Side-chain substitutions in a nanobody designed against a Listeria protein

The target was the FeS cluster biogenesis domain-containing protein from Listeria.

Target sequence: MYIRFTESAKNRLQALRSNLAGQLHLYYDTEGCSCENSGIFTLRLVEAKTAEDNEIDSNIGPVLIKRWTEIFLEEALIIDYDDTAKTMILKSDGQYYNRNLLLVTDKDEVISCPIS

Starting nanobody, numbered sequentially rather than by an antibody scheme: QVKLQQSGGGLVQPGGSLRLSCAASESLFNKHNTGWYRQAPGNQRELVATINRGGRIYYADSVKGRFTISRDNAKNTVYLQMNNLEPGDTAVYYCNLVILLGGYGFIHYWGQGTQVTVSS

Predicted starting complex, target first:
């Protein structure tokens, strides 16, 4: 599994992180949605890798992921930045996983419910 | 509407085998992630096995080497072959279909559940 950050995404991520410490974690969030039985990937900063984590290679270094959630993602991922929407995007060549990919520095993120 | 119909399950002695089936309408399983979860009394629902649209498979550590997930795309059915069953495998088993909504996240659909009891 590999994540390619585009140049614009790298620049945006650097601006968002600035002086924040931690490792990037591609986190499958199921808690912030009021819709039943849904989940979405977000970016988080975490202090350390746990026993449940694997590492995804990327052009900016390793990104953590919980092992059981890897199955929901394709092998080749892109994190891009949408200049119009001012948001990061998690996608592959054929699919969009999150059109409003947030970097969460606290545990409390509210995710928009998927359209059912 | 997504509708998942499960079959199989029942009572079996330790060391025995069971095969669970889950059928969906039309060709959903070859296009989406599908799998099996289980829930024992007093516990949260846990992932047992998943097969993605590309054919990649995940197994929980507790079932590796004993359980096998497969799908039959012609019958739009996913299976869980459970061998060498242990009392700790006693649970309600749920099949699961996961649909990605074009950048808005994943929706999980569940079958009705099937009881598996492993008891001497």
């Amino acid at each position: 599994m590999y994540i390619r950050f585009t140049e614009s995404a790298k620049n945006r991520l650097q601006a968002l992180r600035s002086n924040l410490a931690g490792q990037l974690h591609l986190y499958y969030d199921t808690e912030g949605c009021s819709c039943e039985n849904s989940g979405i990937f977000t970016l988080r900063l975490v202090e350390a890798k746990t026993a449940e984590d694997n590492e995804i290679d990327s052009n900016i270094g390793p990104v953590l992921i919980k092992r059981w959630t890897e199955i929901f993602l394709e092998e080749a991922l892109i994190i891009d930045y949408d200049d119009t929407a001012k948001t990061m995007i998690l996608k592959s060549d054929g699919q969009y996983y999150n059109r409003n990919l947030l970097l969460v520095t606290d545990k409390d993120e509210v995710i928009s419910c998927p359209i059912s | 509407q997504v509708k998942l119909q499960q079959s199989g399950g029942g009572l079996v002695q330790p060391g025995g085998s069971l095969r669970l089936s889950c059928a969906a309408s039309e060709s959903l399983f070859n296009k989406h992630n599908t799998g099996w979860y289980r829930q024992a009394p007093g516990n949260q629902r846990e992932l047992v096995a998943t097969i993605n649209r590309g054919g990649r498979i995940y197994y929980a550590d507790s079932v590796k080497g004993r359980f096998t997930i497969s799908r039959d795309n012609a019958k739009n059915t996913v299976y869980l072959q459970m061998n060498n069953l242990e009392p700790g495998d006693t649970a309600v088993y749920y099949c699961n279909l996961v649909i990605l909504l074009g950048g808005y996240g994943f929706i999980h659909y569940w079958g009705q559940g099937t009881q598996v009891t492993v008891s001497s």

All structures and binding outcomes were predicted by computer, and none was measured.

The first candidate carried I107H in CDR3 and was predicted to bind about as well as the template (the best design so far, here the starting nanobody). Isoleucine had only grazed target N37 and S38, whereas histidine lay against N37 and hydrogen-bonded to its backbone. These contacts brought no evident advantage, and the mutation was set aside.

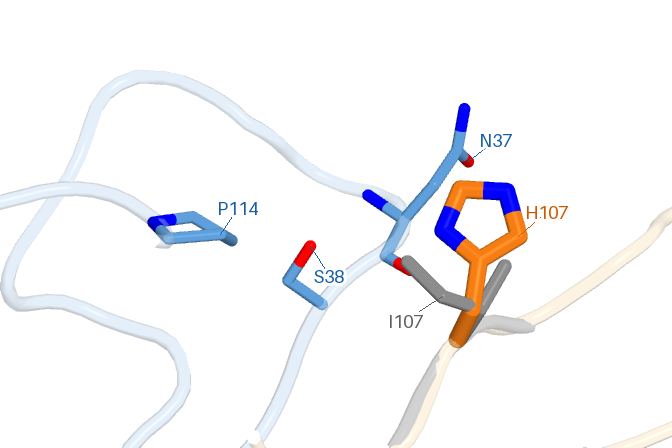
I107H near target N37, S38 and P114, with the old side chain in gray, the new one in orange and target residues in blue. Dashes in these pictures mark polar contacts in a single prediction; the text goes by what most predictions agree on, which may be fewer bonds.

Combining G102D with I107H was predicted to benefit binding, and this candidate became the template. H107 made the same contacts as before, while CDR3 position 102 went from a backbone hydrogen bond with target R99 to a salt bridge. Since I107H alone had been neutral, the gain probably came from this pairing of opposite charges, although it may have depended on both mutations.

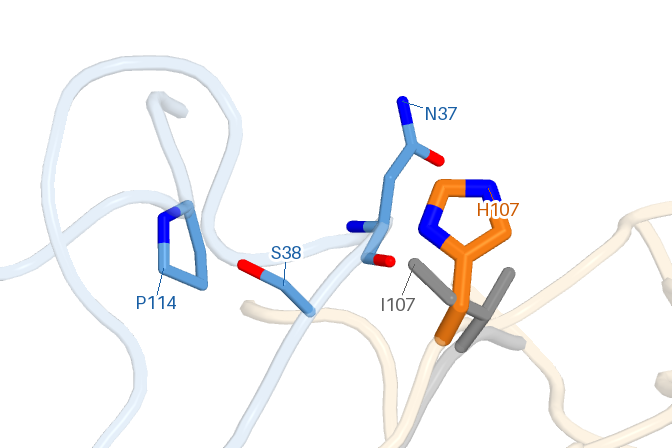
I107H with target N37, S38 and P114.

The CDR3 mutations L100P and G103S gave a severely impaired binder in the model. Proline kept the contact with target Q95 but lost Y97, and serine kept the backbone hydrogen bond to target R99 but lost that to Y96. Despite new contacts elsewhere, the salt bridge of binder D102 also disappeared. Both mutations restrict the backbone and may have distorted the loop.

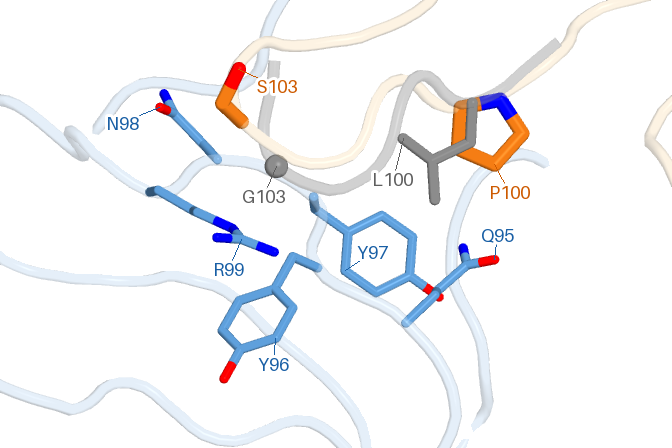
L100P and G103S beside target Q95 to R99.

Following R53S in CDR2 and F106P in CDR3, predicted binding was far worse than the template's, and the nanobody could not be placed reliably. R53 had only brushed target Q95, but F106 had nestled among target Y28, F41, F72 and Y97, its backbone hydrogen-bonded to that of G39. Proline lacks both an aromatic ring and an amide hydrogen, making F106P the likelier cause, though it was not tested alone.

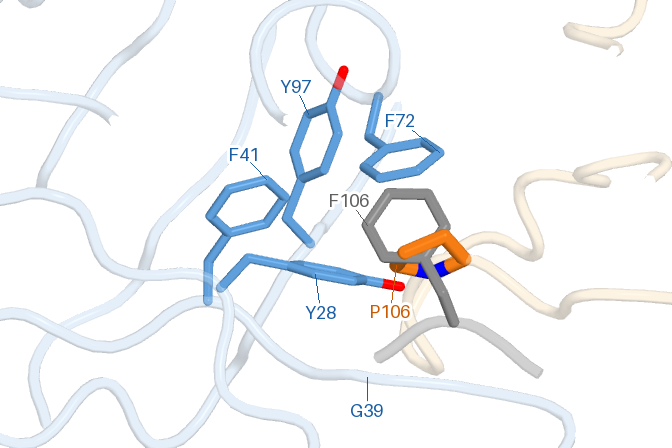
F106P among target Y28, G39, F41, F72 and Y97.

G103F was predicted to be detrimental. Glycine had formed backbone hydrogen bonds with target Y96 and R99, which phenylalanine exchanged for packing against R99. The side chain probably prevented the two backbones from approaching closely.

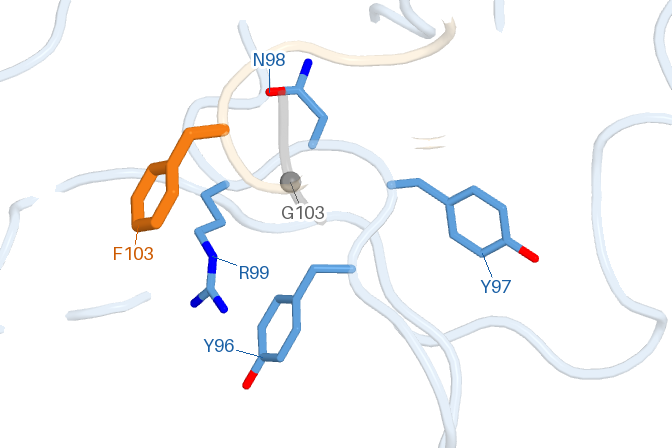
G103F beside target Y96, Y97, N98 and R99.

V98A in CDR3 yielded an improved binder in the model and was carried forward. Valine had pressed against target F72, which alanine scarcely reached. The hydrogen bond to the backbone of target I71 passed from binder N33 to N52, and binder G105 gained a backbone hydrogen bond with target Y97. Removing bulk may have let the neighbouring loops settle more favorably.

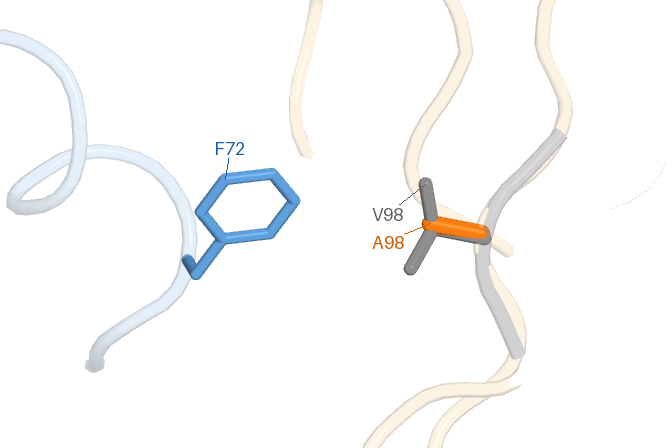
V98A next to target F72.

With N33P in CDR1 and Y104K in CDR3, the nanobody was expected to bind better, and both mutations entered the template. Proline rested on target I71 and F72, which asparagine had hardly touched, while position 104 stayed peripheral. Binder R56 gained a salt bridge with target E70, and binder Y58 traded target I71 for R67. A compact nonpolar ring plausibly suited the hydrophobic I71 and F72, but neither mutation was isolated.

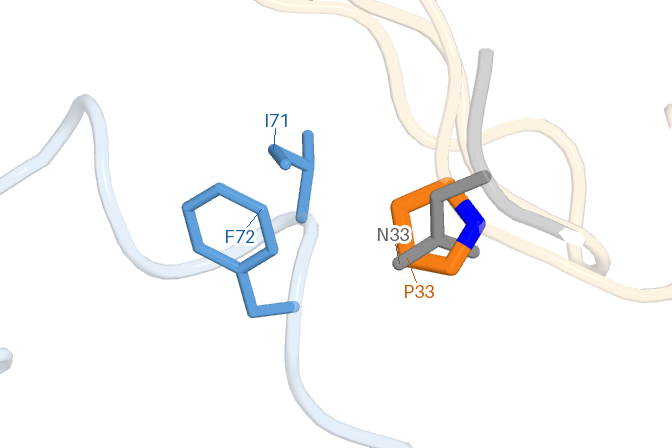
N33P with target I71 and F72.

R56M in CDR2 was predicted to be neutral and was not retained. Methionine preserved the packing against target E70 and I71 but gave up the salt bridges to E70 and E75, and binder L47 lost contact with target W68. These charge pairs therefore seemed dispensable while the packing remained.

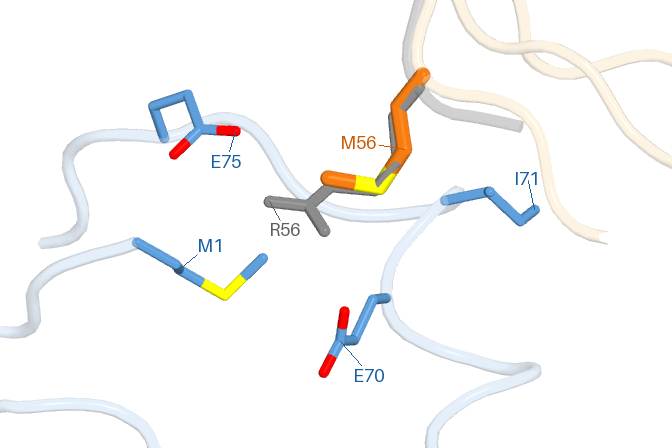
R56M near target M1, E70, I71 and E75.

The candidate bearing L100W and K104W was modelled as a much poorer binder. W100 kept target Q95 and hydrogen-bonded to the backbone of Y96, but lost leucine's contact with Y97. W104, like lysine, barely met the target. The lost packing or the added bulk may have mattered, although the contacts did not explain so large a decline.

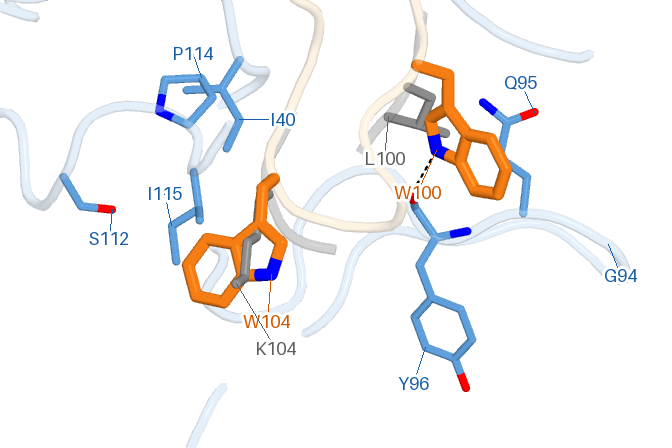
L100W and K104W with target residues including I40, Q95, Y96 and P114.

After Y58L in CDR2 and L100R, computed binding was worse than the template's. Leucine kept tyrosine's contacts with target R67 and W68, and arginine kept target Q95 and Y97 while adding hydrogen bonds to Q95 and the Y96 backbone. Apart from binder R56 no longer lying against target E70, the contacts offered little explanation.

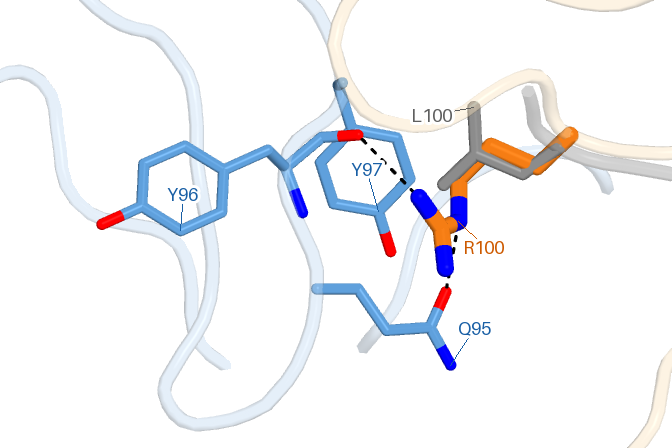
L100R beside target Q95, Y96 and Y97.

N52R with D102Y was predicted to be strongly detrimental. In CDR2, arginine replaced the hydrogen bond to the target I71 backbone with bonds to the E70 and L73 backbones and a salt bridge to E75. Tyrosine lay against target Y96 and R99 but could not supply aspartate's salt bridge, and binder P33 lost target I71. The new contacts apparently did not compensate for those displaced.

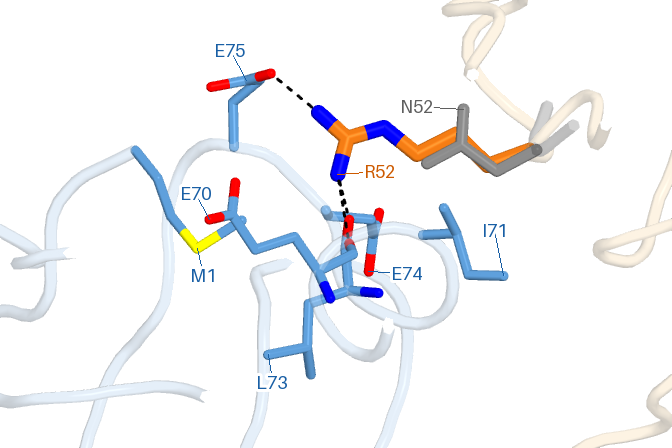
N52R near target M1, E70, I71, L73, E74 and E75.

R56K and Y58G produced an impaired binder in the model. Lysine retained a salt bridge with target E75 but left E70 and I71, and glycine had no side chain to cover target R67 and W68. Binder P33 also lost its packing on target I71, and binder N52 its hydrogen bond, suggesting that this side of the interface had loosened.

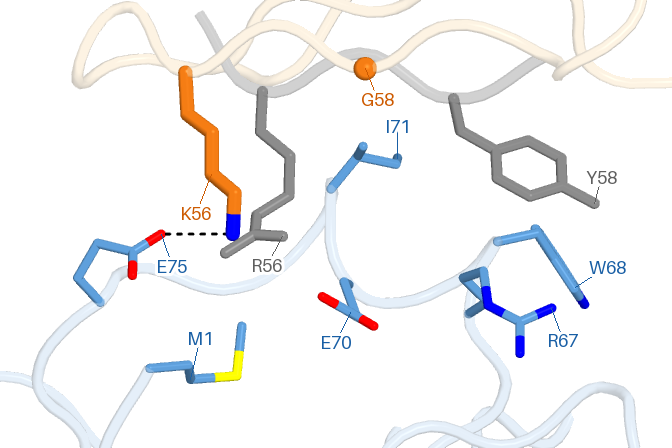
R56K and Y58G with target M1, R67, W68, E70, I71 and E75.

Following P33W and Y58D, binding was expected to be far weaker. Tryptophan contacted target F72 and hydrogen-bonded to the I71 backbone, while binder N52 lost its hold on that residue. Aspartate left target R67 and W68 for I71. Crowding at position 33 and the missing ring at 58 could each have contributed.

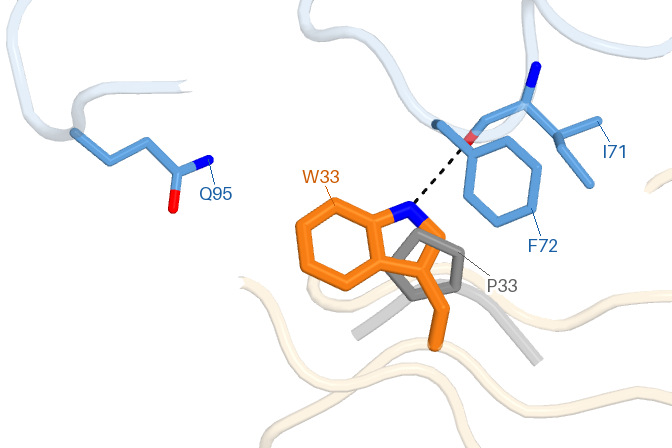
P33W beside target I71, F72 and Q95.

Y58G with G105E was predicted to harm binding greatly. Position 58 again lost target R67 and W68. In CDR3, glutamate reached target S38, I40 and P114, hydrogen-bonding to S38, but glycine's backbone bond with target Y97 was forfeited. Binder P33, N52 and R56 all ceased to pack against target I71, consistent with a wider shift in the pose.

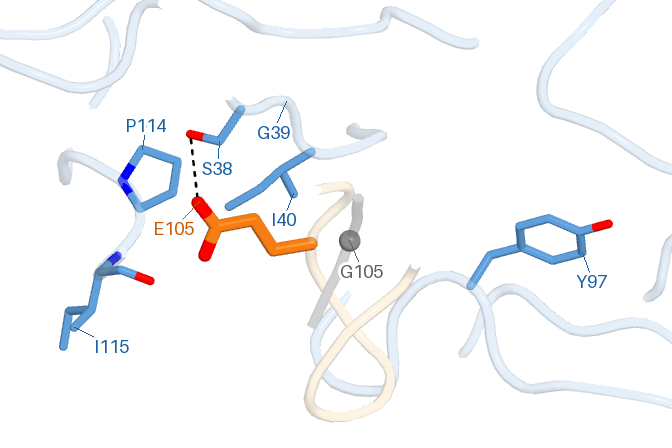
G105E among target S38, G39, I40, Y97, P114 and I115.

G103R and F106G made a severely impaired binder in the model, which found no dependable arrangement for the complex. In the template, G103 had hydrogen-bonded to the backbones of target Y96 and R99, and F106 had sat against target Y28, F72 and Y97. The mutations added bulk where the backbones met and removed the ring from an aromatic cluster, so either could have contributed.

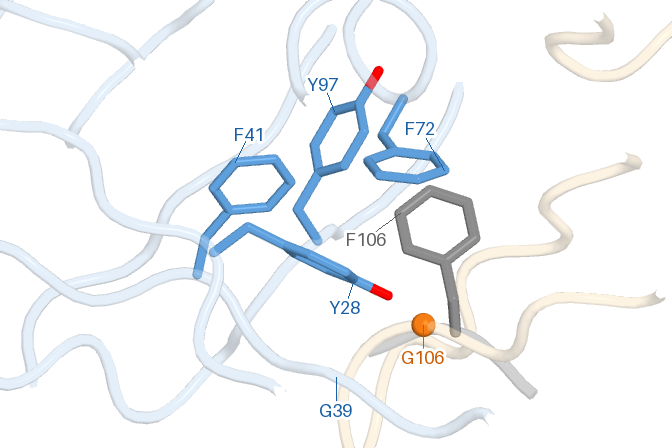
F106G among target Y28, G39, F41, F72 and Y97.

With P33K alone, computed binding was far poorer than the template's. Lysine still lay against target I71 and F72, but binder N52 lost both its hydrogen bond and its packing with I71, as it had in the candidate carrying P33W. A large residue at position 33 seemed to displace this neighbour, and a charge probably suited the hydrophobic patch poorly.

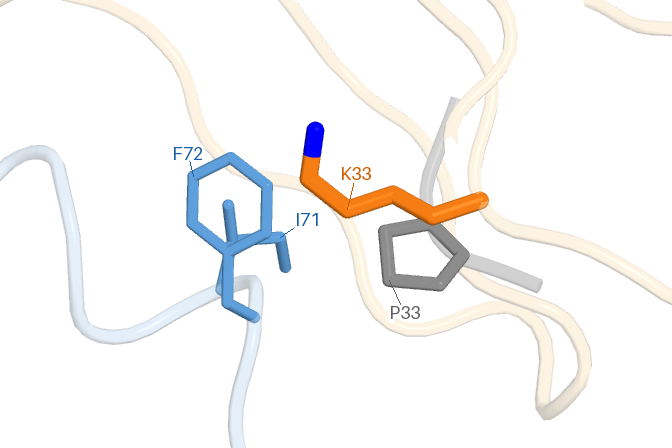
P33K with target I71 and F72.

N52V with F106M was predicted to be highly detrimental. Valine still touched target I71, but its side chain could not hydrogen-bond to the backbone. Methionine kept target Y28, F72 and the backbone bond with G39 but lost Y97, and binder P33 and R56 both came away from target I71. The effects of the lost hydrogen bond and the lost ring could not be separated.

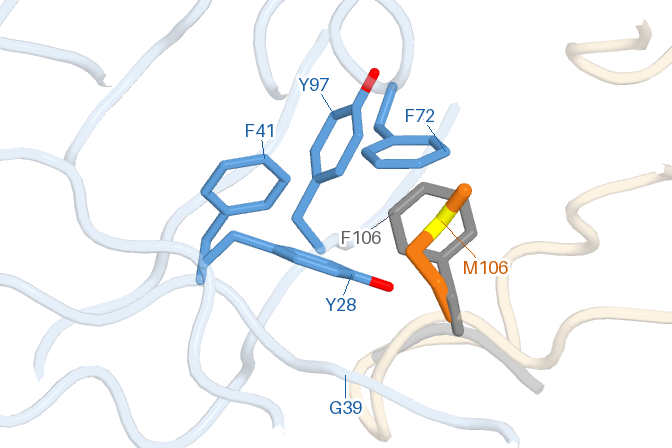
F106M among target Y28, G39, F41, F72 and Y97.

Y58F and L100I gave an equivalent binder in the model, and the template was unchanged. Phenylalanine maintained the contacts with target R67 and W68, as isoleucine did with target Q95 and Y97. The tyrosine hydroxyl thus appeared unnecessary, and a similarly sized aliphatic residue seemed acceptable at position 100.

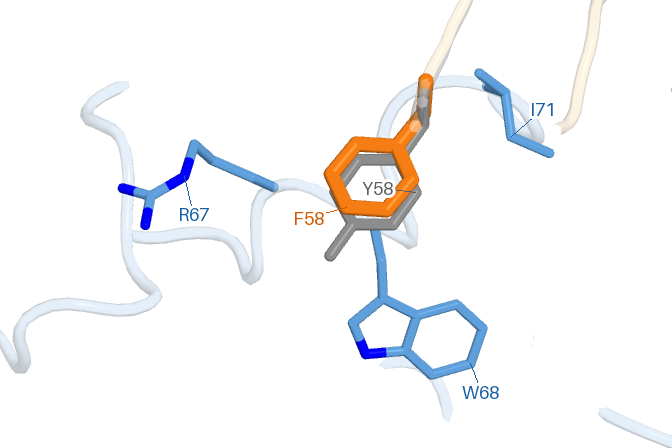
Y58F beside target R67, W68 and I71.

Following I57Y in CDR2, the nanobody was expected to bind about as well as the template, and the mutation was not kept. Both side chains only skimmed target I71, which probably explained the tolerance.

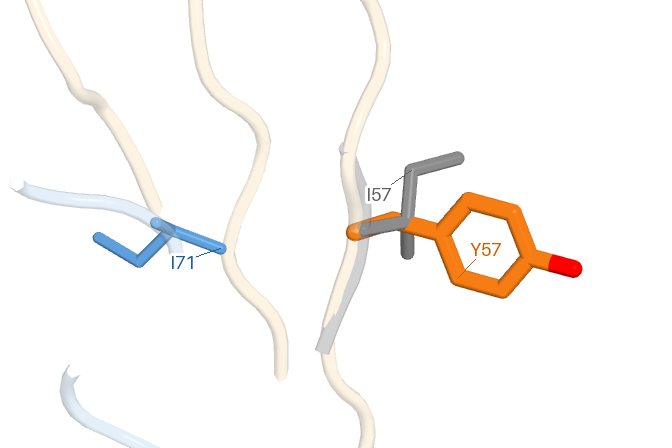
I57Y near target I71.

The best design overall carried N33P, V98A, G102D, Y104K and I107H. It was predicted to bind far better than the starting nanobody, and its interface was modelled with confidence.

Final sequence: QVKLQQSGGGLVQPGGSLRLSCAASESLFNKHPTGWYRQAPGNQRELVATINRGGRIYYADSVKGRFTISRDNAKNTVYLQMNNLEPGDTAVYYCNLAILLDGKGFHHYWGQGTQVTVSS

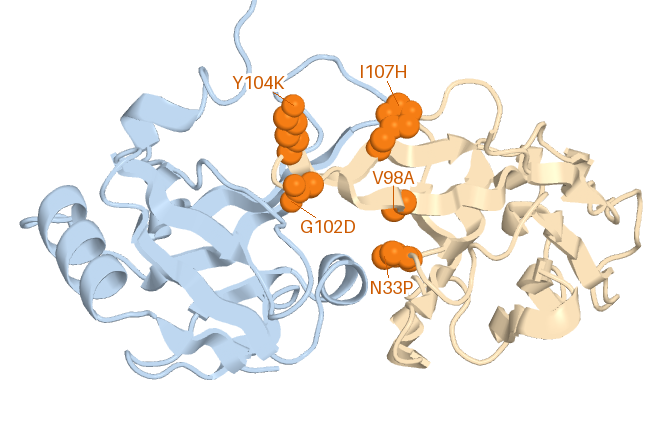
The final complex, with the target in pale blue, the nanobody in pale orange and side chains that differ from the start as orange spheres.

Taken together, the predictions favored a CDR3 that placed phenylalanine at position 106 against target Y28, F72 and Y97, a medium-sized aliphatic residue at 100 against target Q95 and Y97, and aspartate at 102 opposite target R99. Glycines at binder positions 103 and 105 allowed backbone pairing with target Y96, Y97 and R99, and alanine was preferred to valine at binder position 98. Binder H108 and W110 held target N37 but were never varied.

Around target R67 to F72, the predictions favored a binder with compact proline at 33, hydrogen-bonding asparagine at 52 and an aromatic ring at 58, with either arginine or methionine at 56. Positions 57 and 107 tolerated the changes tried. The model disfavored candidates that put large residues at 33 or 103, replaced G105, placed proline, tryptophan or arginine at 100, or removed the rings at 58 and 106, although most of these mutations were tested only in pairs.